Engineer: The target is a C4-type zinc ribbon domain-containing protein from Gemmatimonadota. The site is mostly helical, with acidic side chains scattered among hydrophobic ones.

Target sequence: MHPQLALLLELQDLRTQYRELETEPRAEEVEEEHFNIDISQAKEDLAEKIADLEEALEPPVRRRYRRVAKSMNRVVAPVINGVCYGCFVSIPTAAARDQDPNEELQSCENCGRFIYILR

The starting design is a 77-residue minibinder: MTPEEVVEEAMRIVMEEPDEDEMFRRVNELIHEWAKTASKEDLKKARASILRELFSEGFYWTAKLIGRQFLLLALKK

Here is the predicted structure of the unmutated complex.
Amino acid sequence: MHPQLALLLELQDLRTQYRELETEPRAEEVEEEHFNIDISQAKEDLAEKIADLEEALEPPVRRRYRRVAKSMNRVVAPVINGVCYGCFVSIPTAAARDQDPNEELQSCENCGRFIYILR
Amino acid sequence: MTPEEVVEEAMRIVMEEPDEDEMFRRVNELIHEWAKTASKEDLKKARASILRELFSEGFYWTAKLIGRQFLLLALKK
């Protein structure tokens, strides 16, 4: 797997966690009451880690990431059977038969998201 | 205790305890006690493992909450 793709997948996970803490009051009740989580502190911790990972992106990758993140909740989409599950359009993907396609950092030609290719 | 052992114990609590509030209380106690000596990488491994097991048993809500607890503890390391 391309190292920058791994960072983007982690960013995608952290951004999802941050959004869920903003939008799910029933989950917040359980987390505060039973897990003793300070939700505001958790959001700050997530935001800090997100910023650290954004700075670890190579400049061209970070520029695309920021453009995608500005308009879309998901910055990495799975591709299954040639279909981008971010925009649900069939797209061409480049992979040699004997190589992991995720060794190359690729993007969806339709929506611009980074892609994680599944079979 | 290894990440695999803590996940086994957490799964036992999830499967055994019918009261959701008590289940979460017991899991929280387990994870916080283990987190005192667990490394960041141990916490990440435990999260990945318990998400896989909870999803395979159909416990999607529980997986979301427990998985996030491991993640937040790992961020503090």
């Amino acid at each position: 797997m391309h190292p920058q793709l791994a960072l983007l997948l982690e960013l995608q996970d952290l951004r999802t966690q941050y959004r869920e803490l903003e939008t799910e009051p029933r989950a917040e009740e359980v987390e505060e009451e039973h897990f003793n989580i300070d939700i505001s502190q958790a959001k700050e911790d997530l935001a800090e880690k997100i910023a650290d990972l954004e700075e670890a992106l190579e400049p061209p990758v970070r520029r695309r990431y920021r453009r995608v993140a500005k308009s879309m909740n998901r910055v990495v989409a799975p591709v299954i059977n040639g279909v981008c599950y971010g925009c649900f359009v069939s797209i061409p993907t480049a992979a040699a038969r004997d190589q992991d396609p995720n060794e190359e950092l690729q993007s969806c030609e339709n929506c611009g998201r980074f892609i994680y290719i599944l079979r | 205790m290894t990440p695999e052992e803590v996940v086994e114990e957490a799964m036992r609590i999830v499967m055994e305890e019918p009261d959701e509030d008590e289940m979460f209380r017991r899991v929280n106690e387990l994870i916080h006690e283990w987190a005192k000596t667990a490394s960041k990488e141990d916490l990440k491994k435990a999260r990945a493992s318990i998400l896989r097991e909870l999803f395979s048993e159909g416990f999607y809500w529980t997986a979301k909450l427990i998985g996030r607890q491991f993640l937040l503890l790992a961020l503090k390391k």

Analyst: Its helices 2 and 4 supply most of the interface. All structures and binding changes here are computed predictions, not measurements.

Engineer: The first trial changes binder Phe24 to Met and Leu71 to Ile. What happens?

Analyst: A large predicted loss, with no reliable placement of the binder. In the parent sequence, Phe24 on helix 2 lies against target Val30, His34 and Phe35, while Leu71 on helix 4 meets target Leu14 and Gln17. Both replacements are hydrophobic, so shape probably matters at one position or both.

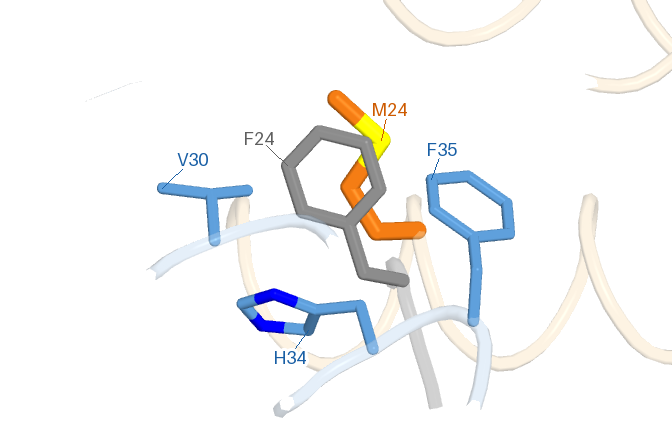
Phe24 to Met, with the old side chain gray, the new one orange, and target Val30, His34 and Phe35 blue. Throughout, dashed lines are the polar contacts of just the one model drawn; the description keeps to bonds found in a majority of the models.

Engineer: What about Trp61 to Glu, on the binder's helix 4?

Analyst: Predicted binding is about the same, and the parent sequence stays. Tryptophan rests on target Arg26 and Ala27. Glutamate still touches Arg26, though it sits near the like charge of target Glu24. The big ring appears dispensable.

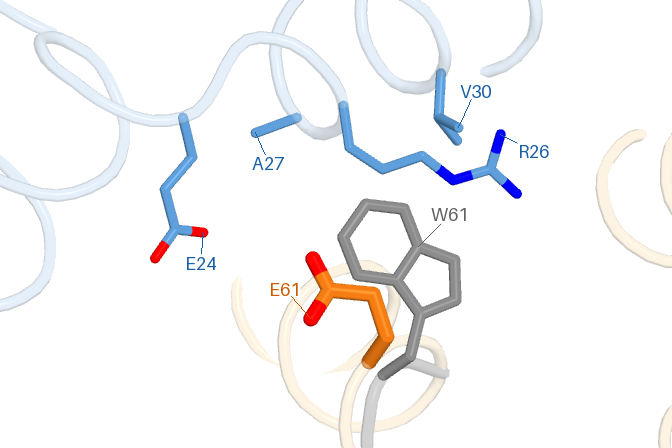
Trp61 to Glu, beside target Glu24, Arg26 and Ala27.

Engineer: And binder Asp21 to Ser with Arg68 to Gln?

Analyst: The pair is predicted to weaken binding sharply, leaving the complex uncertain. Asp21 on helix 2 hydrogen-bonds to target His34. Arg68 on helix 4 hydrogen-bonds to target Gln17, touches Leu21 and forms salt bridges with the target's Glu20 and Glu31. A neutral glutamine cannot make those bridges, a plausible cause, though the serine may contribute.

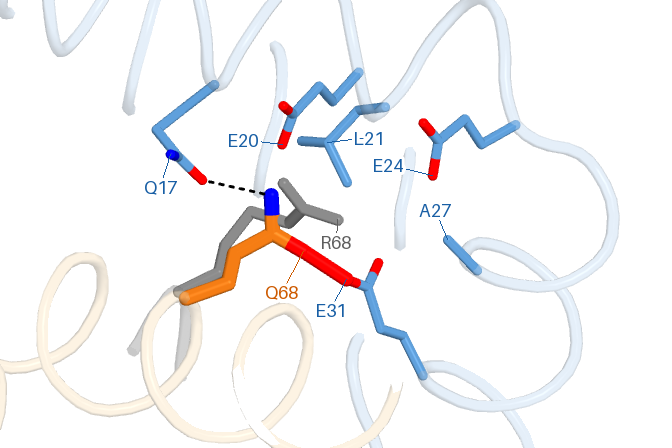
Arg68 to Gln, among target Gln17, Glu20, Leu21 and Glu31.

Engineer: Suppose helix 4 of the binder takes Lys64 to Met and Lys76 to Gln.

Analyst: That is a predicted loss. Methionine keeps Lys64's contact with target Glu20 but gives up its salt bridge to target Glu24. Lys76 pairs with target Asp45, whereas glutamine finds no lasting partner. Removing positive charge probably suits this acidic surface poorly.

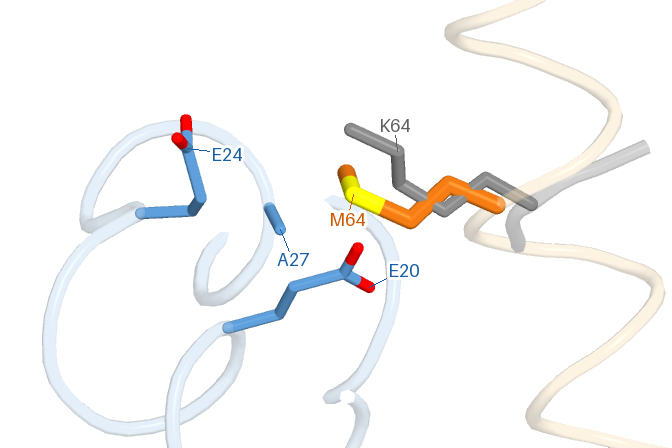
Lys64 to Met, near target Glu20 and Glu24.

Engineer: How does binder Leu65 to Tyr fare?

Analyst: It is predicted to impair binding. Both side chains reach from helix 4 to target Ala27, Val30 and Glu31. Binder Gln69 gains a hydrogen bond to target Glu31, but binder Arg68 loses its packing against target Gln17, and binder Lys76 its salt bridge. The bulkier ring may nudge the helix.

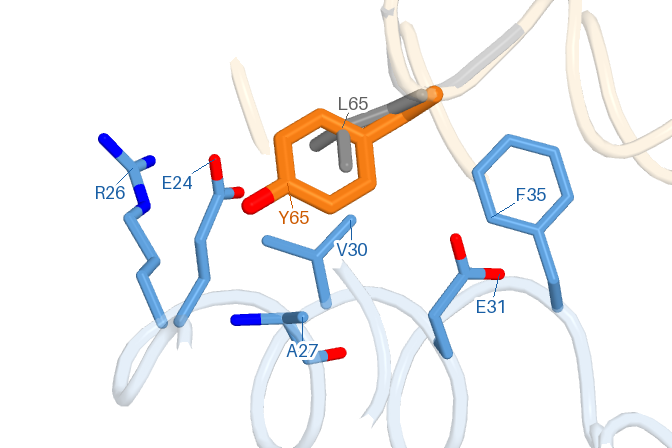
Leu65 to Tyr, facing target Ala27, Val30 and Glu31.

Engineer: What does binder Phe24 to Ala do alone?

Analyst: It is predicted to weaken binding. Alanine still meets target His34 and Phe35 but falls short of Val30, and binder Lys64, Leu65 and Arg68 all lose some packing. The phenyl ring seems to help seat helix 4 as well as fill its own patch.

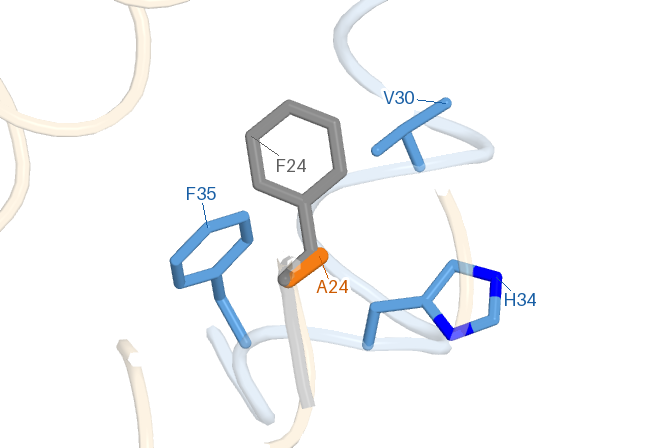
Phe24 to Ala, with target Val30, His34 and Phe35.

Engineer: And binder Asp21 to Asn?

Analyst: Essentially no predicted change, so the mutation is not kept. Asparagine preserves the hydrogen bond and packing with target His34, suggesting that the charge is optional here. A salt bridge between binder Glu20 and target Arg26 disappears at no evident cost.

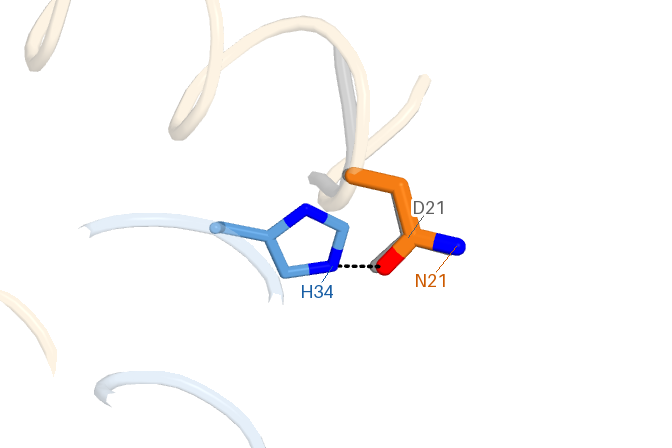
Asp21 to Asn, next to target His34.

Engineer: What comes of Gln69 to Met, on the binder's helix 4?

Analyst: A predicted gain, and this becomes the parent sequence. Both residues lie against target Phe35, and no new contact appears. Methionine's flexible, nonpolar side chain probably suits that aromatic ring better than a polar amide does. Binder Glu20 again loses its salt bridge.

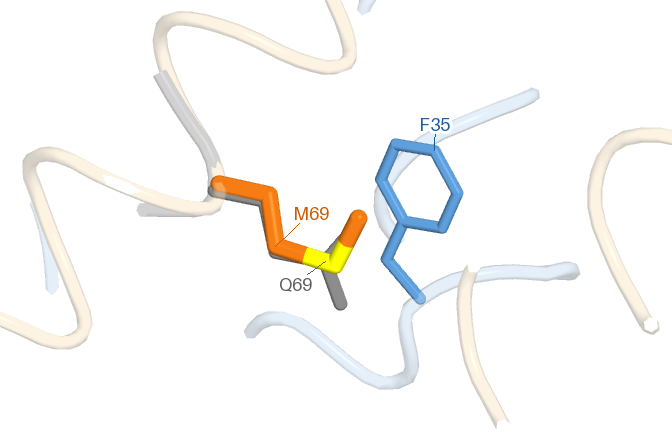
Gln69 to Met, beside target Phe35.

Engineer: With Met69 in place, how about binder Phe24 to Gln and Lys64 to Asp?

Analyst: They are predicted to impair binding severely, and no dependable bound arrangement emerges. Glutamine brings a polar group to the patch around target Val30 and Phe35. Aspartate puts negative charge where lysine meets target Glu20 and Glu24. Either mismatch could be responsible.

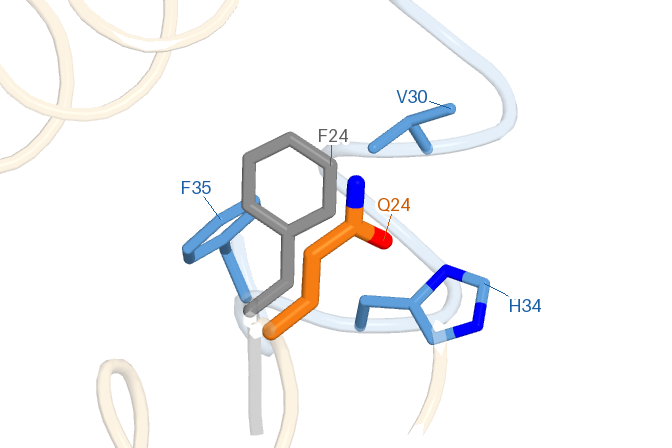
Phe24 to Gln, with target Val30, His34 and Phe35.

Engineer: The next trial combines binder Arg47 to Lys with Leu65 to Arg.

Analyst: The predicted loss is large. On helix 3, lysine retains Arg47's salt bridge to target Asp13. Arg65 still touches target Ala27, Val30 and Phe35, and adds salt bridges to target Glu24 and Glu31. Those contacts do not explain the result. Partly burying a charge in leucine's place may cost more than the bridges return.

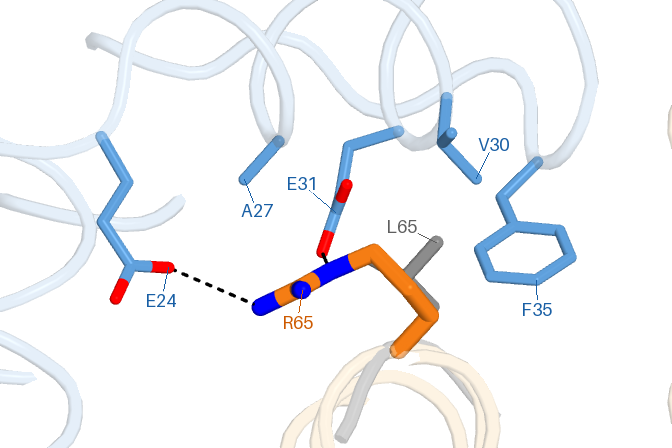
Leu65 to Arg, among target Glu24, Ala27, Val30, Glu31 and Phe35.

Engineer: What about binder Phe24 to Gly with Lys64 to Arg?

Analyst: Together they are predicted to weaken binding greatly. Arginine pairs with target Glu20 and Glu24, but glycine only grazes target His34 and Phe35. Binder Asn28 also loses its hydrogen bond to the backbone of target His34. Glycine leaves a gap and may loosen helix 2, though its effect is not isolated.

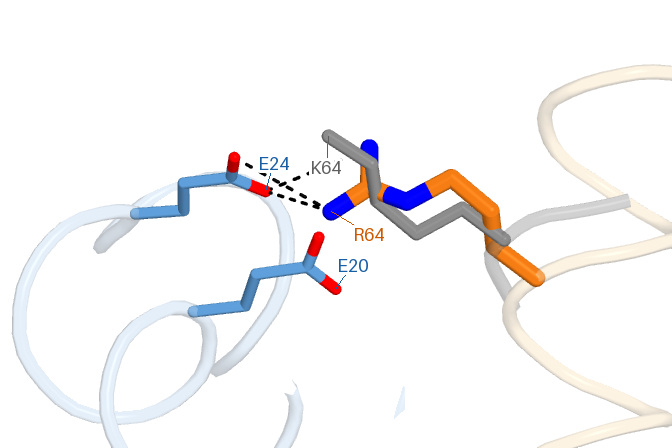
Lys64 to Arg, near target Glu20 and Glu24.

Engineer: And binder Phe24 to Asn plus Leu75 to Ala?

Analyst: A steep predicted loss, with the binder's position unresolved. Leu75, near the end of helix 4, lies along target Asp45, Leu46 and Lys49. Shortening it while replacing the Phe24 ring with a small amide probably strips hydrophobic packing from separate parts of the interface.

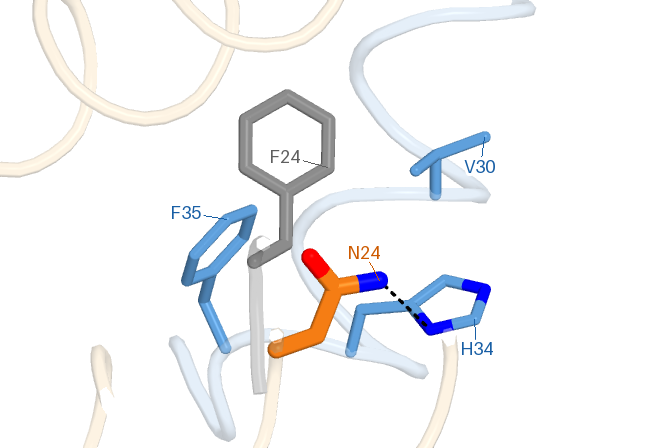
Phe24 to Asn, with target Val30, His34 and Phe35.

Engineer: How do binder Asp21 to Tyr and Arg68 to Phe compare with the parent sequence?

Analyst: They are predicted to impair binding heavily, and give no trustworthy complex. Phenylalanine cannot reproduce arginine's polar bonds to target Gln17, Glu20 and Glu31, while tyrosine may crowd target His34. The two effects cannot be separated.

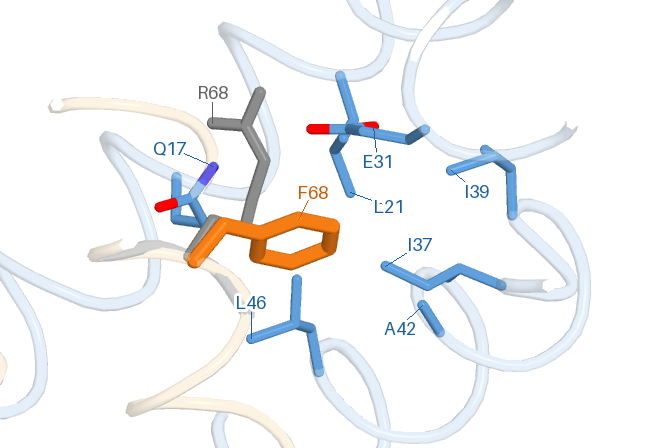
Arg68 to Phe, among target Gln17, Leu21, Glu31 and Ile37.

Engineer: Consider binder Asp21 to Glu with Leu65 to Met.

Analyst: This brings a predicted loss. The longer glutamate touches target His34 without the hydrogen bond. Methionine keeps leucine's contacts with target Ala27, Val30 and Phe35 but loses Glu31. The chemistry is similar at both positions, which points to geometry.

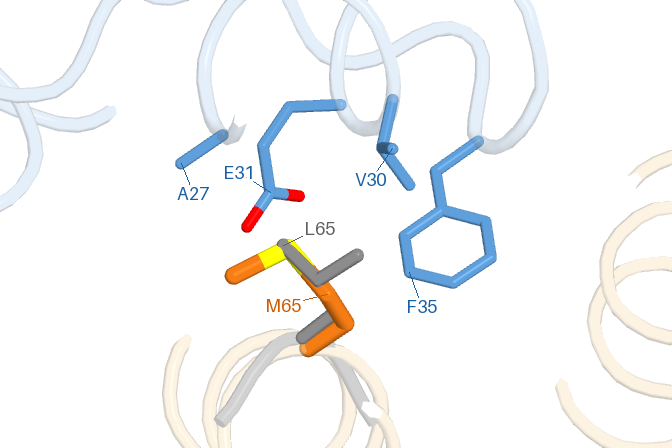
Leu65 to Met, facing target Ala27, Val30, Glu31 and Phe35.

Engineer: What does binder Leu71 to Phe do?

Analyst: It is predicted to weaken binding drastically, and the binder can no longer be placed with confidence. Leucine fits against target Leu14 and Gln17, where a larger, rigid ring probably lacks room.

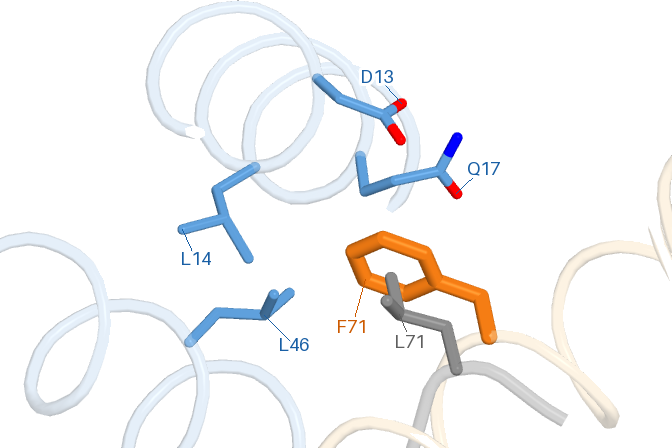
Leu71 to Phe, near target Asp13, Leu14, Gln17 and Leu46.

Engineer: And binder Leu65 to Met by itself?

Analyst: It is predicted to impair binding even with Asp21 intact. The contact with target Glu31 goes again, and binder Arg68 stops packing against target Gln17. Leucine's branched shape seems to fit better than an unbranched chain.

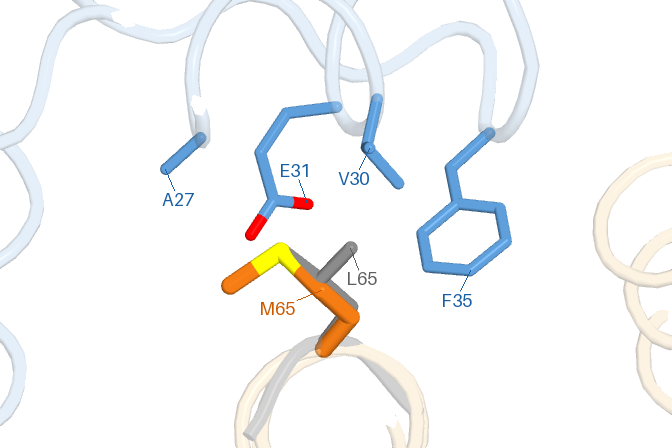
Leu65 to Met, with target Ala27, Val30, Glu31 and Phe35.

Engineer: What about Arg25 to Glu and His32 to Arg, on the binder's helix 2?

Analyst: The pair is predicted to strengthen binding, and both mutations are kept. Arg25 has no stable partner on the target, whereas glutamate rests against target His34 and hydrogen-bonds to it. His32 only brushes target Phe35, whereas the longer arginine hydrogen-bonds to its backbone. Either new bond, or both, could account for the gain.

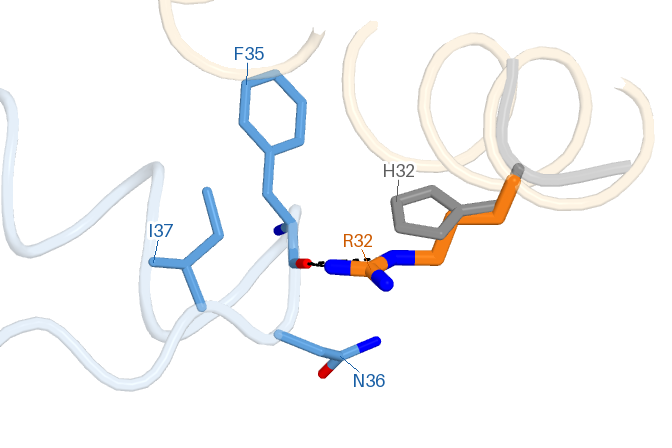
His32 to Arg, beside target Phe35, Asn36 and Ile37.

Engineer: Which design is best overall?

Analyst: The one carrying Arg25 to Glu, His32 to Arg and Gln69 to Met. It shows a large predicted gain over the start, with a confidently modelled interface.

Its sequence is: MTPEEVVEEAMRIVMEEPDEDEMFERVNELIREWAKTASKEDLKKARASILRELFSEGFYWTAKLIGRMFLLLALKK

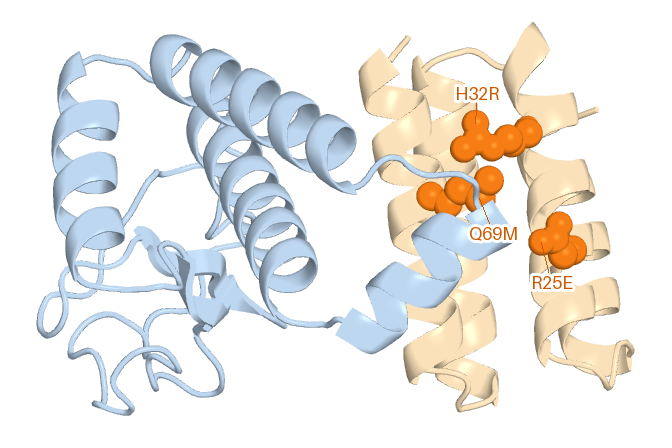
The whole final complex, with the target pale blue, the binder pale orange, and side chains that differ from the start as orange spheres.

Engineer: So what does this target want from a binder?

Analyst: The predictions favor closely fitted hydrophobic side chains. Binder Phe24, Leu65 and Met69 cover the patch around target Val30 and Phe35. Binder Leu71 meets target Leu14, and binder Leu75 and the untested Leu72 lie against target Leu46.

Around that core, they favor hydrogen-bonding residues at binder positions 21, 25, 28 and 32, directed at target His34 and the adjoining backbone. Positive charges suit the target's acidic residues: binder Arg68, Lys64 and Lys76 appear useful, although none is changed alone, and binder Arg47 pairs with target Asp13. Binder position 61 tolerates glutamate, and position 21 asparagine.

They argue against shrinking binder Phe24, putting rings at positions 65 or 71, or trading Leu65 for methionine. On evidence from paired mutations only, they also disfavor polar residues at 24, arginine at 65 and the removal of Arg68. Extra salt bridges do not appear to make up for disturbed hydrophobic packing.